# Reshaping a nanobody against a Poribacteria Mrr-like domain

The starting design is a 121-residue nanobody modelled against a Poribacteria bacterium protein that contains a restriction system Mrr-like N-terminal domain. It sits across a patch of helix, strand and loop, using all three binding loops (CDRs) and some framework. All structures and binding effects described here are computed, not measured.

Target sequence, possibly one domain of the protein: MSITGKKELEKPILEILADGKEWERMALVVELASRLSLTDAELSEGLGGRHAETISKSKLYRYANRAMEDLQVDGFIENPEHGIWRIKT

Starting nanobody: QVQLVESGGGLVQAGGSLRLSCAASGFTLSTHPVHWYRQAPGKEREWVAAINNRGSATHYADSVKGRFTISRDNAKNTVYLQMNSLKPEDTAVYYCNVMGLDRYGIVVAYWGQGTQVTVSA

Computed backbone of the complex, before any changes:
Amino acid sequence: MSITGKKELEKPILEILADGKEWERMALVVELASRLSLTDAELSEGLGGRHAETISKSKLYRYANRAMEDLQVDGFIENPEHGIWRIKT
Amino acid sequence: QVQLVESGGGLVQAGGSLRLSCAASGFTLSTHPVHWYRQAPGKEREWVAAINNRGSATHYADSVKGRFTISRDNAKNTVYLQMNSLKPEDTAVYYCNVMGLDRYGIVVAYWGQGTQVTVSA
């Protein structure tokens, strides 16, 4: 699977958070990678075609953060404390 | 007390349509996103759709996108799921869900009792 933008990540992020449990950001991104069945090559893909030596530099991480920002603005999810995310209550 | 009540389920032929309702009492839906889930016999409960508090944004599972439409009427404290082009694989109990906080600030999931949808070939 190739990630083309933040928009395709919004639905799976909502599915992960739908049970109401709190998620640390990196744990959420790792779970997202698992649910999308991303290969090691896809996880190592950075923006602009660069190699991502860490998940935090990956295309997945960057787009997931942007998708989470949009979901928060639209009122679907919230950030109750630093680095912790959950469905909007 | 918070209560969610689903209605509008039934038996329908493949290709048909149903409109489900989720009515809330003891709780104001207009401040919360609402989710629909479904559970077929012998399967895990699966997420179907979500709508934000204002009704300005929606999301759908791939299996229903283009066929189902979630909407809300905040004045009636009700959320709807319009289901078109129904298939036998849509057969399930459908639940609405809202996440809230109790008086201690602990996340609480509110679920309705569900409404059965059966789609015959």
């Amino acid at each position: 699977m190739s990630i083309t933008g933040k928009k395709e990540l919004e639905k799976p992020i909502l599915e992960i958070l739908a049970d109401g449990k709190e998620w640390e950001r990196m744990a959420l991104v790792v779970e997202l990678a698992s649910r999308l069945s991303l290969t090691d090559a896809e996880l190592s893909e950075g923006l602009g075609g660069r190699h991502a030596e860490t998940i935090s530099k990956s295309k997945l991480y960057r787009y997931a953060n942007r998708a989470m920002e949009d979901l928060q603005v639209d009122g679907f999810i919230e950030n109750p404390e630093h680095g912790i995310w959950r469905i909007k209550t | 007390q918070v209560q969610l009540v689903e209605s509008g389920g039934g038996l329908v032929q493949a290709g048909g349509s149903l409109r489900l309702s989720c009515a809330a009492s003891g709780f104001t839906l207009s401040t919360h996103p609402v989710h629909w889930y479904r559970q077929a016999p012998g399967k895990e409960r699966e997420w179907v759709a979500a709508i934000n508090n204002r009704g300005s944004a929606t999301h759908y599972a791939d299996s229903v996108k283009g066929r189902f439409t979630i909407s809300r009427d905040n004045a009636k404290n009700t959320v709807y799921l319009q289901m078109n082009s129904l298939k036998p694989e849509d057969t399930a109990v459908y639940y609405c869900n809202v996440m809230g906080l109790d008086r201690y600030g602990i996340v609480v999931a509110y679920w309705g009792q569900g409404t059965q949808v059966t789609v015959s070939a």

Numbering runs sequentially along each chain, not by an antibody scheme. In CDR2, Ala50, Asn52, Ala57 and His59 gather around the target's Phe76. CDR1 and CDR3 cover the target's last residues, Arg86 to Thr89, and framework Trp47 rests on target Lys11. This design is the first reference, the best so far, from which each mutant is made and against which it is judged.

## Histidine 32 to tyrosine, valine 107 to glycine

This pair is predicted to weaken binding greatly. In the reference, both residues touch target Thr89, and Val107 also meets Gly20 and Arg86. The mutant cannot be placed reliably. Glycine removes a packing side chain and tyrosine adds bulk, so either could be responsible.

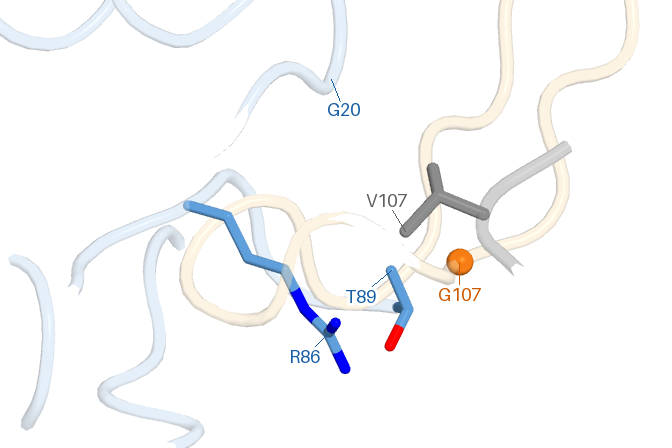
Valine 107 to glycine near target Gly20, Arg86 and Thr89, overlaid on the reference pose, with the old side chain gray, the new orange and the target blue. These views use one predicted model apiece and draw its polar contacts as dashes; only those that persist from model to model count as bonds in the text.

## Alanine 50 to tryptophan, histidine 59 to leucine

Predicted binding falls sharply with these CDR2 substitutions. Ala50 and His59 both lie against target Phe76, with His59 also reaching Glu10, Leu14 and Leu71. Tryptophan may crowd this spot, though no dependable arrangement emerges to confirm it.

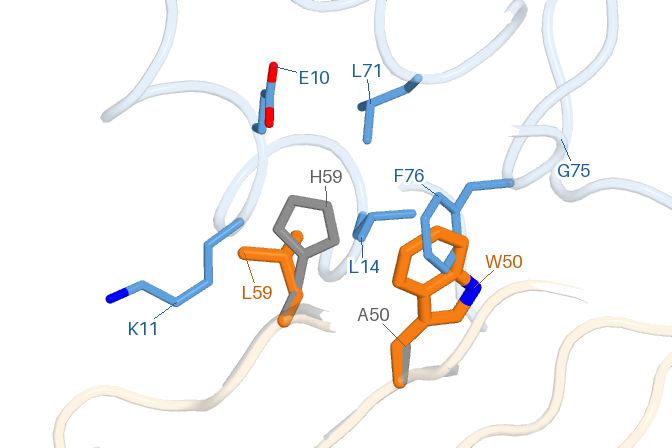
Alanine 50 to tryptophan and histidine 59 to leucine, overlaid near target Glu10, Leu14, Leu71 and Phe76.

## Isoleucine 51 to leucine, asparagine 53 to valine

The mutant is expected to bind far more weakly. In CDR2, Ile51 only grazes target Phe76, and Asn53 has no consistent partner. These contacts do not explain the loss, and the new ones are uncertain.

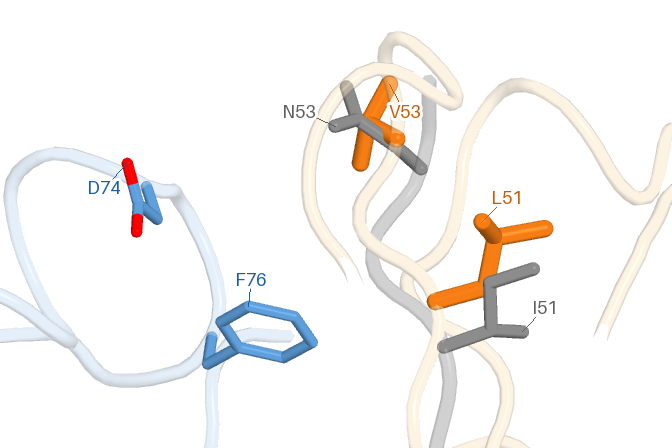
Isoleucine 51 to leucine and asparagine 53 to valine, with target Asp74 and Phe76.

## Histidine 32 to aspartate, proline 33 to alanine

Together these are predicted to weaken binding severely. The original CDR1 residues rest on target Thr89 and Lys88 respectively, while the mutant has no well-defined position. Losing proline's rigid ring or adding a negative charge could unsettle the loop.

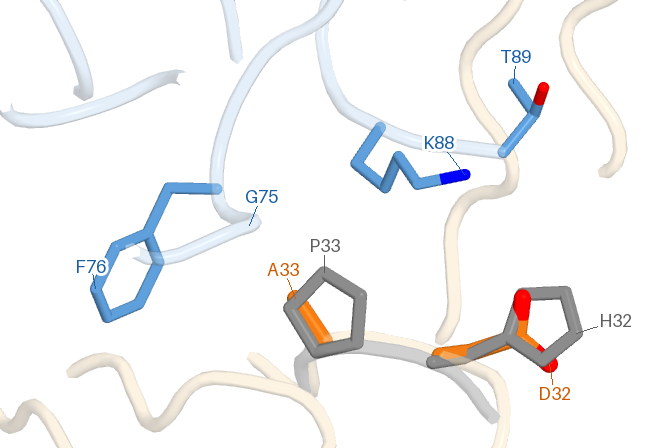
Histidine 32 to aspartate and proline 33 to alanine, overlaid near target Phe76, Lys88 and Thr89.

## Leucine 101 to isoleucine, valine 107 to leucine

A large drop in predicted binding follows these CDR3 substitutions. Both original side chains touch target Thr89, and where their replacements sit is unclear. Since both stay hydrophobic, shape may matter here as well as oiliness.

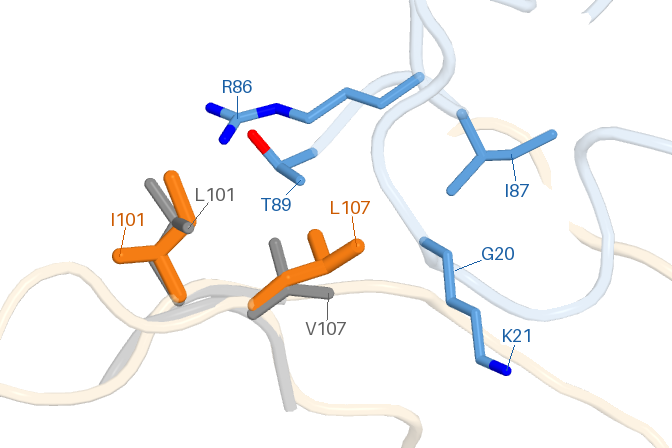
Leucine 101 to isoleucine and valine 107 to leucine, with target Gly20, Arg86 and Thr89.

## Histidine 59 to phenylalanine

This single substitution is predicted to strengthen binding, and the mutant becomes the reference. Phe59 keeps histidine's contacts with target Glu10, Leu14, Leu71 and Phe76, and adds Lys11. The less polar ring plausibly suits the leucines and phenylalanine there.

Elsewhere, the nanobody's Tyr60 backbone gains a hydrogen bond to target Lys11, and Pro33 picks up contact with target Phe76 as Ala50 loses it.

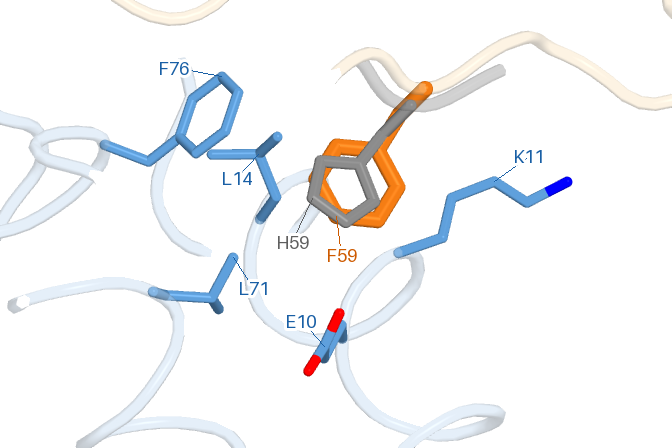
Histidine 59 to phenylalanine among target Glu10, Lys11, Leu14, Leu71 and Phe76.

## Alanine 57 to asparagine, leucine 101 to phenylalanine

Computed binding is much weaker for this mutant. Ala57 in CDR2 fits against target Asp74 and Phe76, and Leu101 in CDR3 against Thr89. Both replacements are larger and may not fit, but the modelled complex is too uncertain to tell.

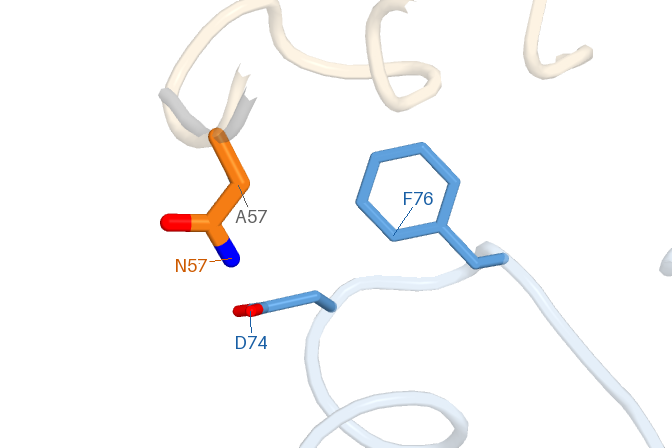
Alanine 57 to asparagine, overlaid beside target Asp74 and Phe76.

## Histidine 35 to arginine, arginine 54 to histidine

These substitutions are predicted to weaken binding substantially. His35 in CDR1 just brushes target Leu14 and Ile87, while Arg54 in CDR2 skims target Val73 and Asp74. The new contacts are unresolved, but placing a charged arginine beside two hydrophobic residues could be costly.

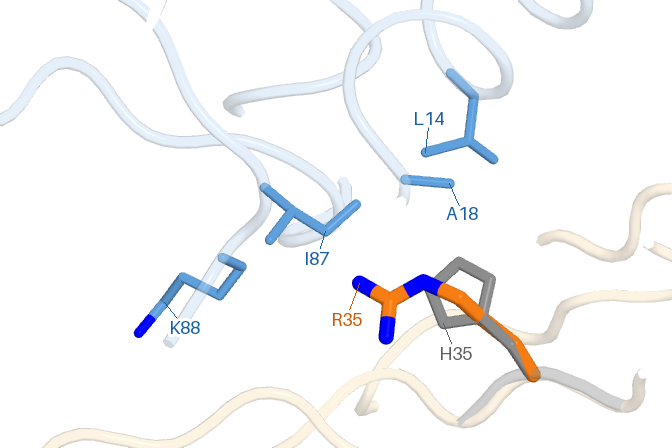
Histidine 35 to arginine, overlaid near target Leu14, Ala18, Ile87 and Lys88.

## Histidine 32 to leucine, valine 107 to alanine

The prediction is for far weaker binding, without a trustworthy placement. In the reference, His32 meets target Thr89, and Val107 meets Gly20 and Thr89. Shortening valine may sacrifice that packing, although its effect cannot be separated from the leucine's.

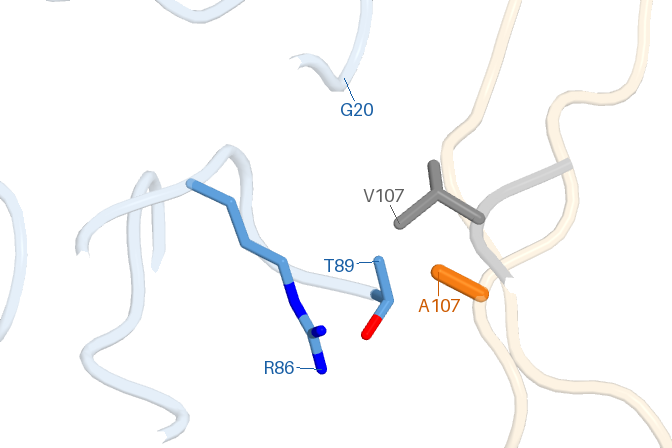
Valine 107 to alanine, overlaid near target Gly20, Arg86 and Thr89.

## Methionine 99 to valine

On its own, this CDR3 substitution is predicted to weaken binding greatly. Met99 leans on target Ile87, whereas the mutant settles into no clear orientation. The shorter, branched valine may supply too little contact with this particular set of neighbours.

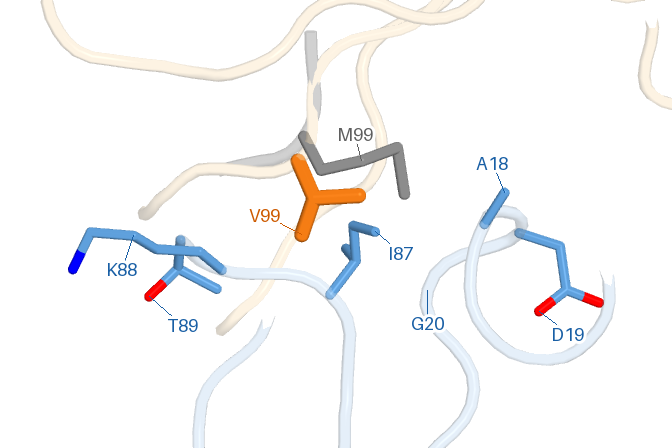
Methionine 99 to valine, with target Ala18, Asp19, Gly20 and Ile87.

## Phenylalanine 59 to histidine, methionine 99 to isoleucine

Modelled binding drops steeply with this pair. It undoes the favorable substitution beside target Leu14, Leu71 and Phe76, and alters the side chain touching target Ile87. The reversal probably contributes, but the new contacts cannot be read reliably.

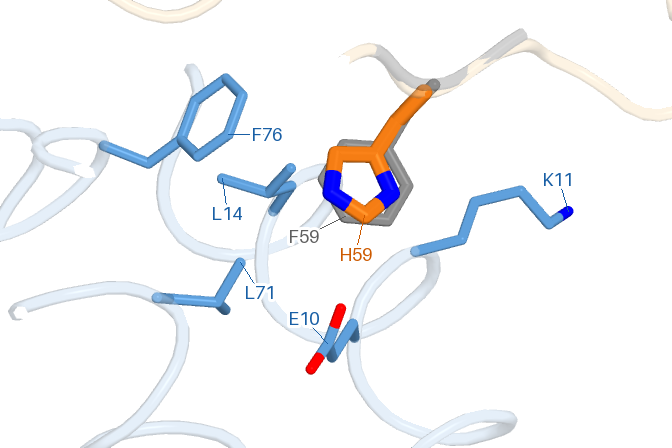
Phenylalanine 59 to histidine among target Glu10, Lys11, Leu14, Leu71 and Phe76.

## Histidine 35 to phenylalanine, threonine 58 to methionine

This pair is predicted to strengthen binding, and both substitutions join Phe59 in the reference. Where His35 hardly reaches target Leu14 and Ile87, Phe35 presses against both and against Ala18. Position 58 in CDR2 has no lasting target contact before or after. That points toward hydrophobic packing by Phe35, though neither substitution is tested alone.

The nanobody's His32 and Arg54 also gain hydrogen bonds to the backbones of target Thr89 and Val73 respectively, and Met99 reaches target Asp19.

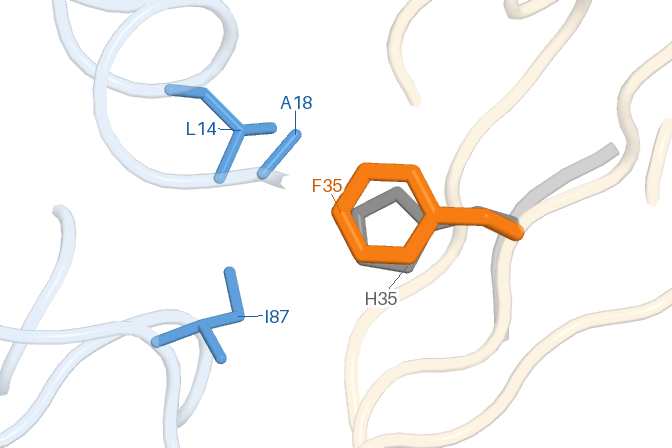
Histidine 35 to phenylalanine beside target Leu14, Ala18 and Ile87.

## Phenylalanine 59 to arginine, methionine 99 to valine

Predicted binding strengthens, making this mutant the reference. Arg59 gives up the ring's contacts with target Lys11, Leu14 and Leu71 but stays against Phe76. It forms salt bridges with target Glu10 and Asp74 and a hydrogen bond to the backbone of Asp70, so its long, positive side chain appears to suit the patch's acidic residues. Val99 keeps target Gly20 and Ile87 and loses Asp19.

Other contacts shift too. Phe35 trades target Ala18 for Phe76, while framework Tyr37 meets target Ala18 and hydrogen-bonds to the Leu14 backbone. The hydrogen bonds just gained by His32 and Arg54 disappear.

Valine 99 is strongly unfavorable alone in the earlier background. Here Arg59, Phe35 or Met58 may accommodate it or outweigh its cost.

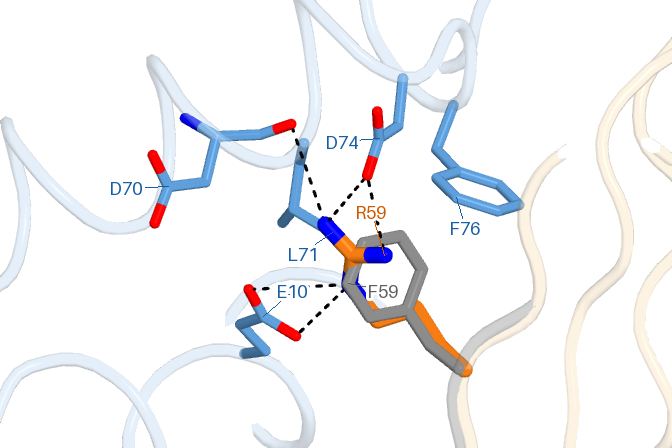
Phenylalanine 59 to arginine, with the old binder overlaid on the new pose, among target Glu10, Asp70, Leu71, Asp74 and Phe76.

## Isoleucine 51 to lysine

Predicted binding is essentially unchanged, so the reference keeps isoleucine. Either side chain only grazes target Phe76, which may explain why a charge is tolerated. The nanobody's Tyr37 gains contact with target Glu15, with no clear benefit.

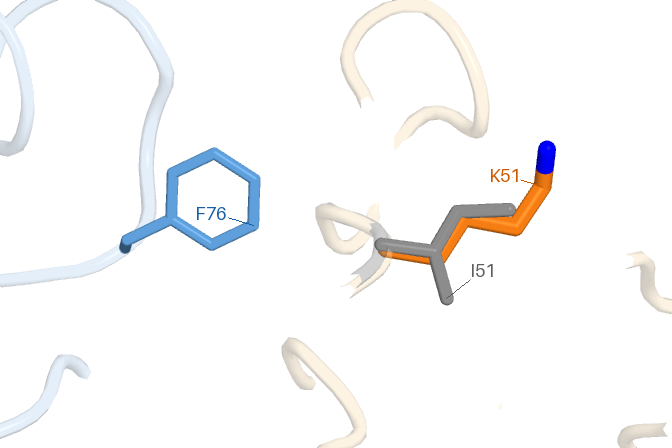
Isoleucine 51 to lysine near target Phe76.

## Proline 33 to valine

This substitution is predicted to weaken binding sharply. Pro33 touches target Phe76 and Lys88, but valine keeps only Phe76. Although Arg59 gains target Leu71, His32 loses target Thr89, Phe35 loses target Phe76, and Tyr37 loses its hydrogen bond. Proline may hold CDR1 in a shape that supports these contacts.

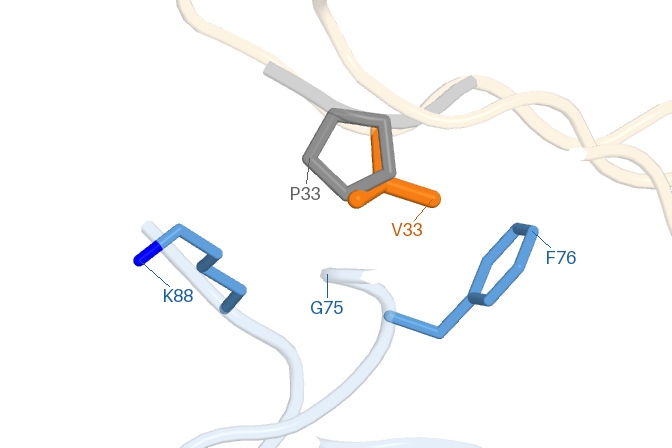
Proline 33 to valine beside target Gly75, Phe76 and Lys88.

## Phenylalanine 35 to tryptophan

Much weaker binding is predicted with the larger ring. Trp35 retains target Leu14, Phe76 and Ile87, and Leu101 regains target Thr89. However, framework Tyr37 loses its hold on target Leu14 and Ala18, and the Trp47 backbone loses a hydrogen bond to target Glu15. The extra bulk may push the framework away from that helix.

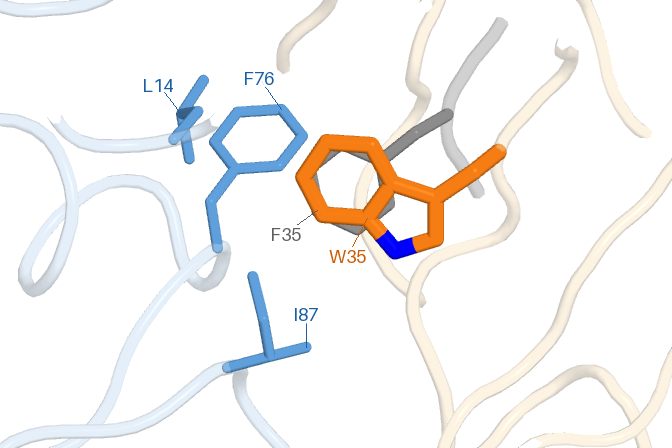
Phenylalanine 35 to tryptophan beside target Leu14, Phe76 and Ile87.

## The final design

The best design combines histidine 35 to phenylalanine, threonine 58 to methionine, histidine 59 to arginine and methionine 99 to valine. It is predicted to bind far more strongly than the start, with a confidently modelled interface.

Final nanobody: QVQLVESGGGLVQAGGSLRLSCAASGFTLSTHPVFWYRQAPGKEREWVAAINNRGSAMRYADSVKGRFTISRDNAKNTVYLQMNSLKPEDTAVYYCNVVGLDRYGIVVAYWGQGTQVTVSA

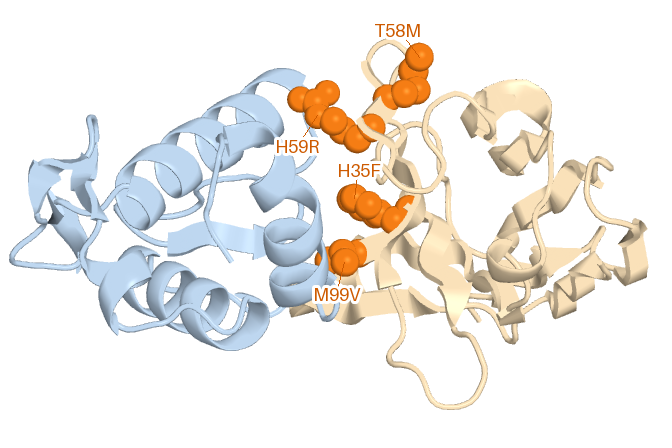
The whole final complex, with the target pale blue, the nanobody pale orange and side chains that differ from the start as orange spheres.

## What this target wants from a binder

The predictions favor surrounding target Phe76, here with the nanobody's Pro33, Phe35, Ala50, Asn52, Ala57 and Arg59. At position 35 they favor a hydrophobic ring of phenylalanine's size against target Leu14 and Ile87. At 59, phenylalanine improves on histidine, while the best combination uses arginine to bridge target Glu10 and Asp74.

The framework carries part of the interface: Tyr37, Trp47, Ala61 and Trp111 line the target helix from Lys11 to Ala18, and Glu46 forms a salt bridge with target Lys11. In CDR3, the compact, hydrophobic Val99 and Val107 cover target Gly20, Ile87 and Thr89, though valine 99 fares well only alongside other substitutions.

The predictions argue against valine in place of Pro33 and tryptophan at 35. More tentatively, because the evidence comes from pairs, they disfavor arginine at 35, enlarging Ala50 or Ala57, and replacing His32, Leu101 or Val107.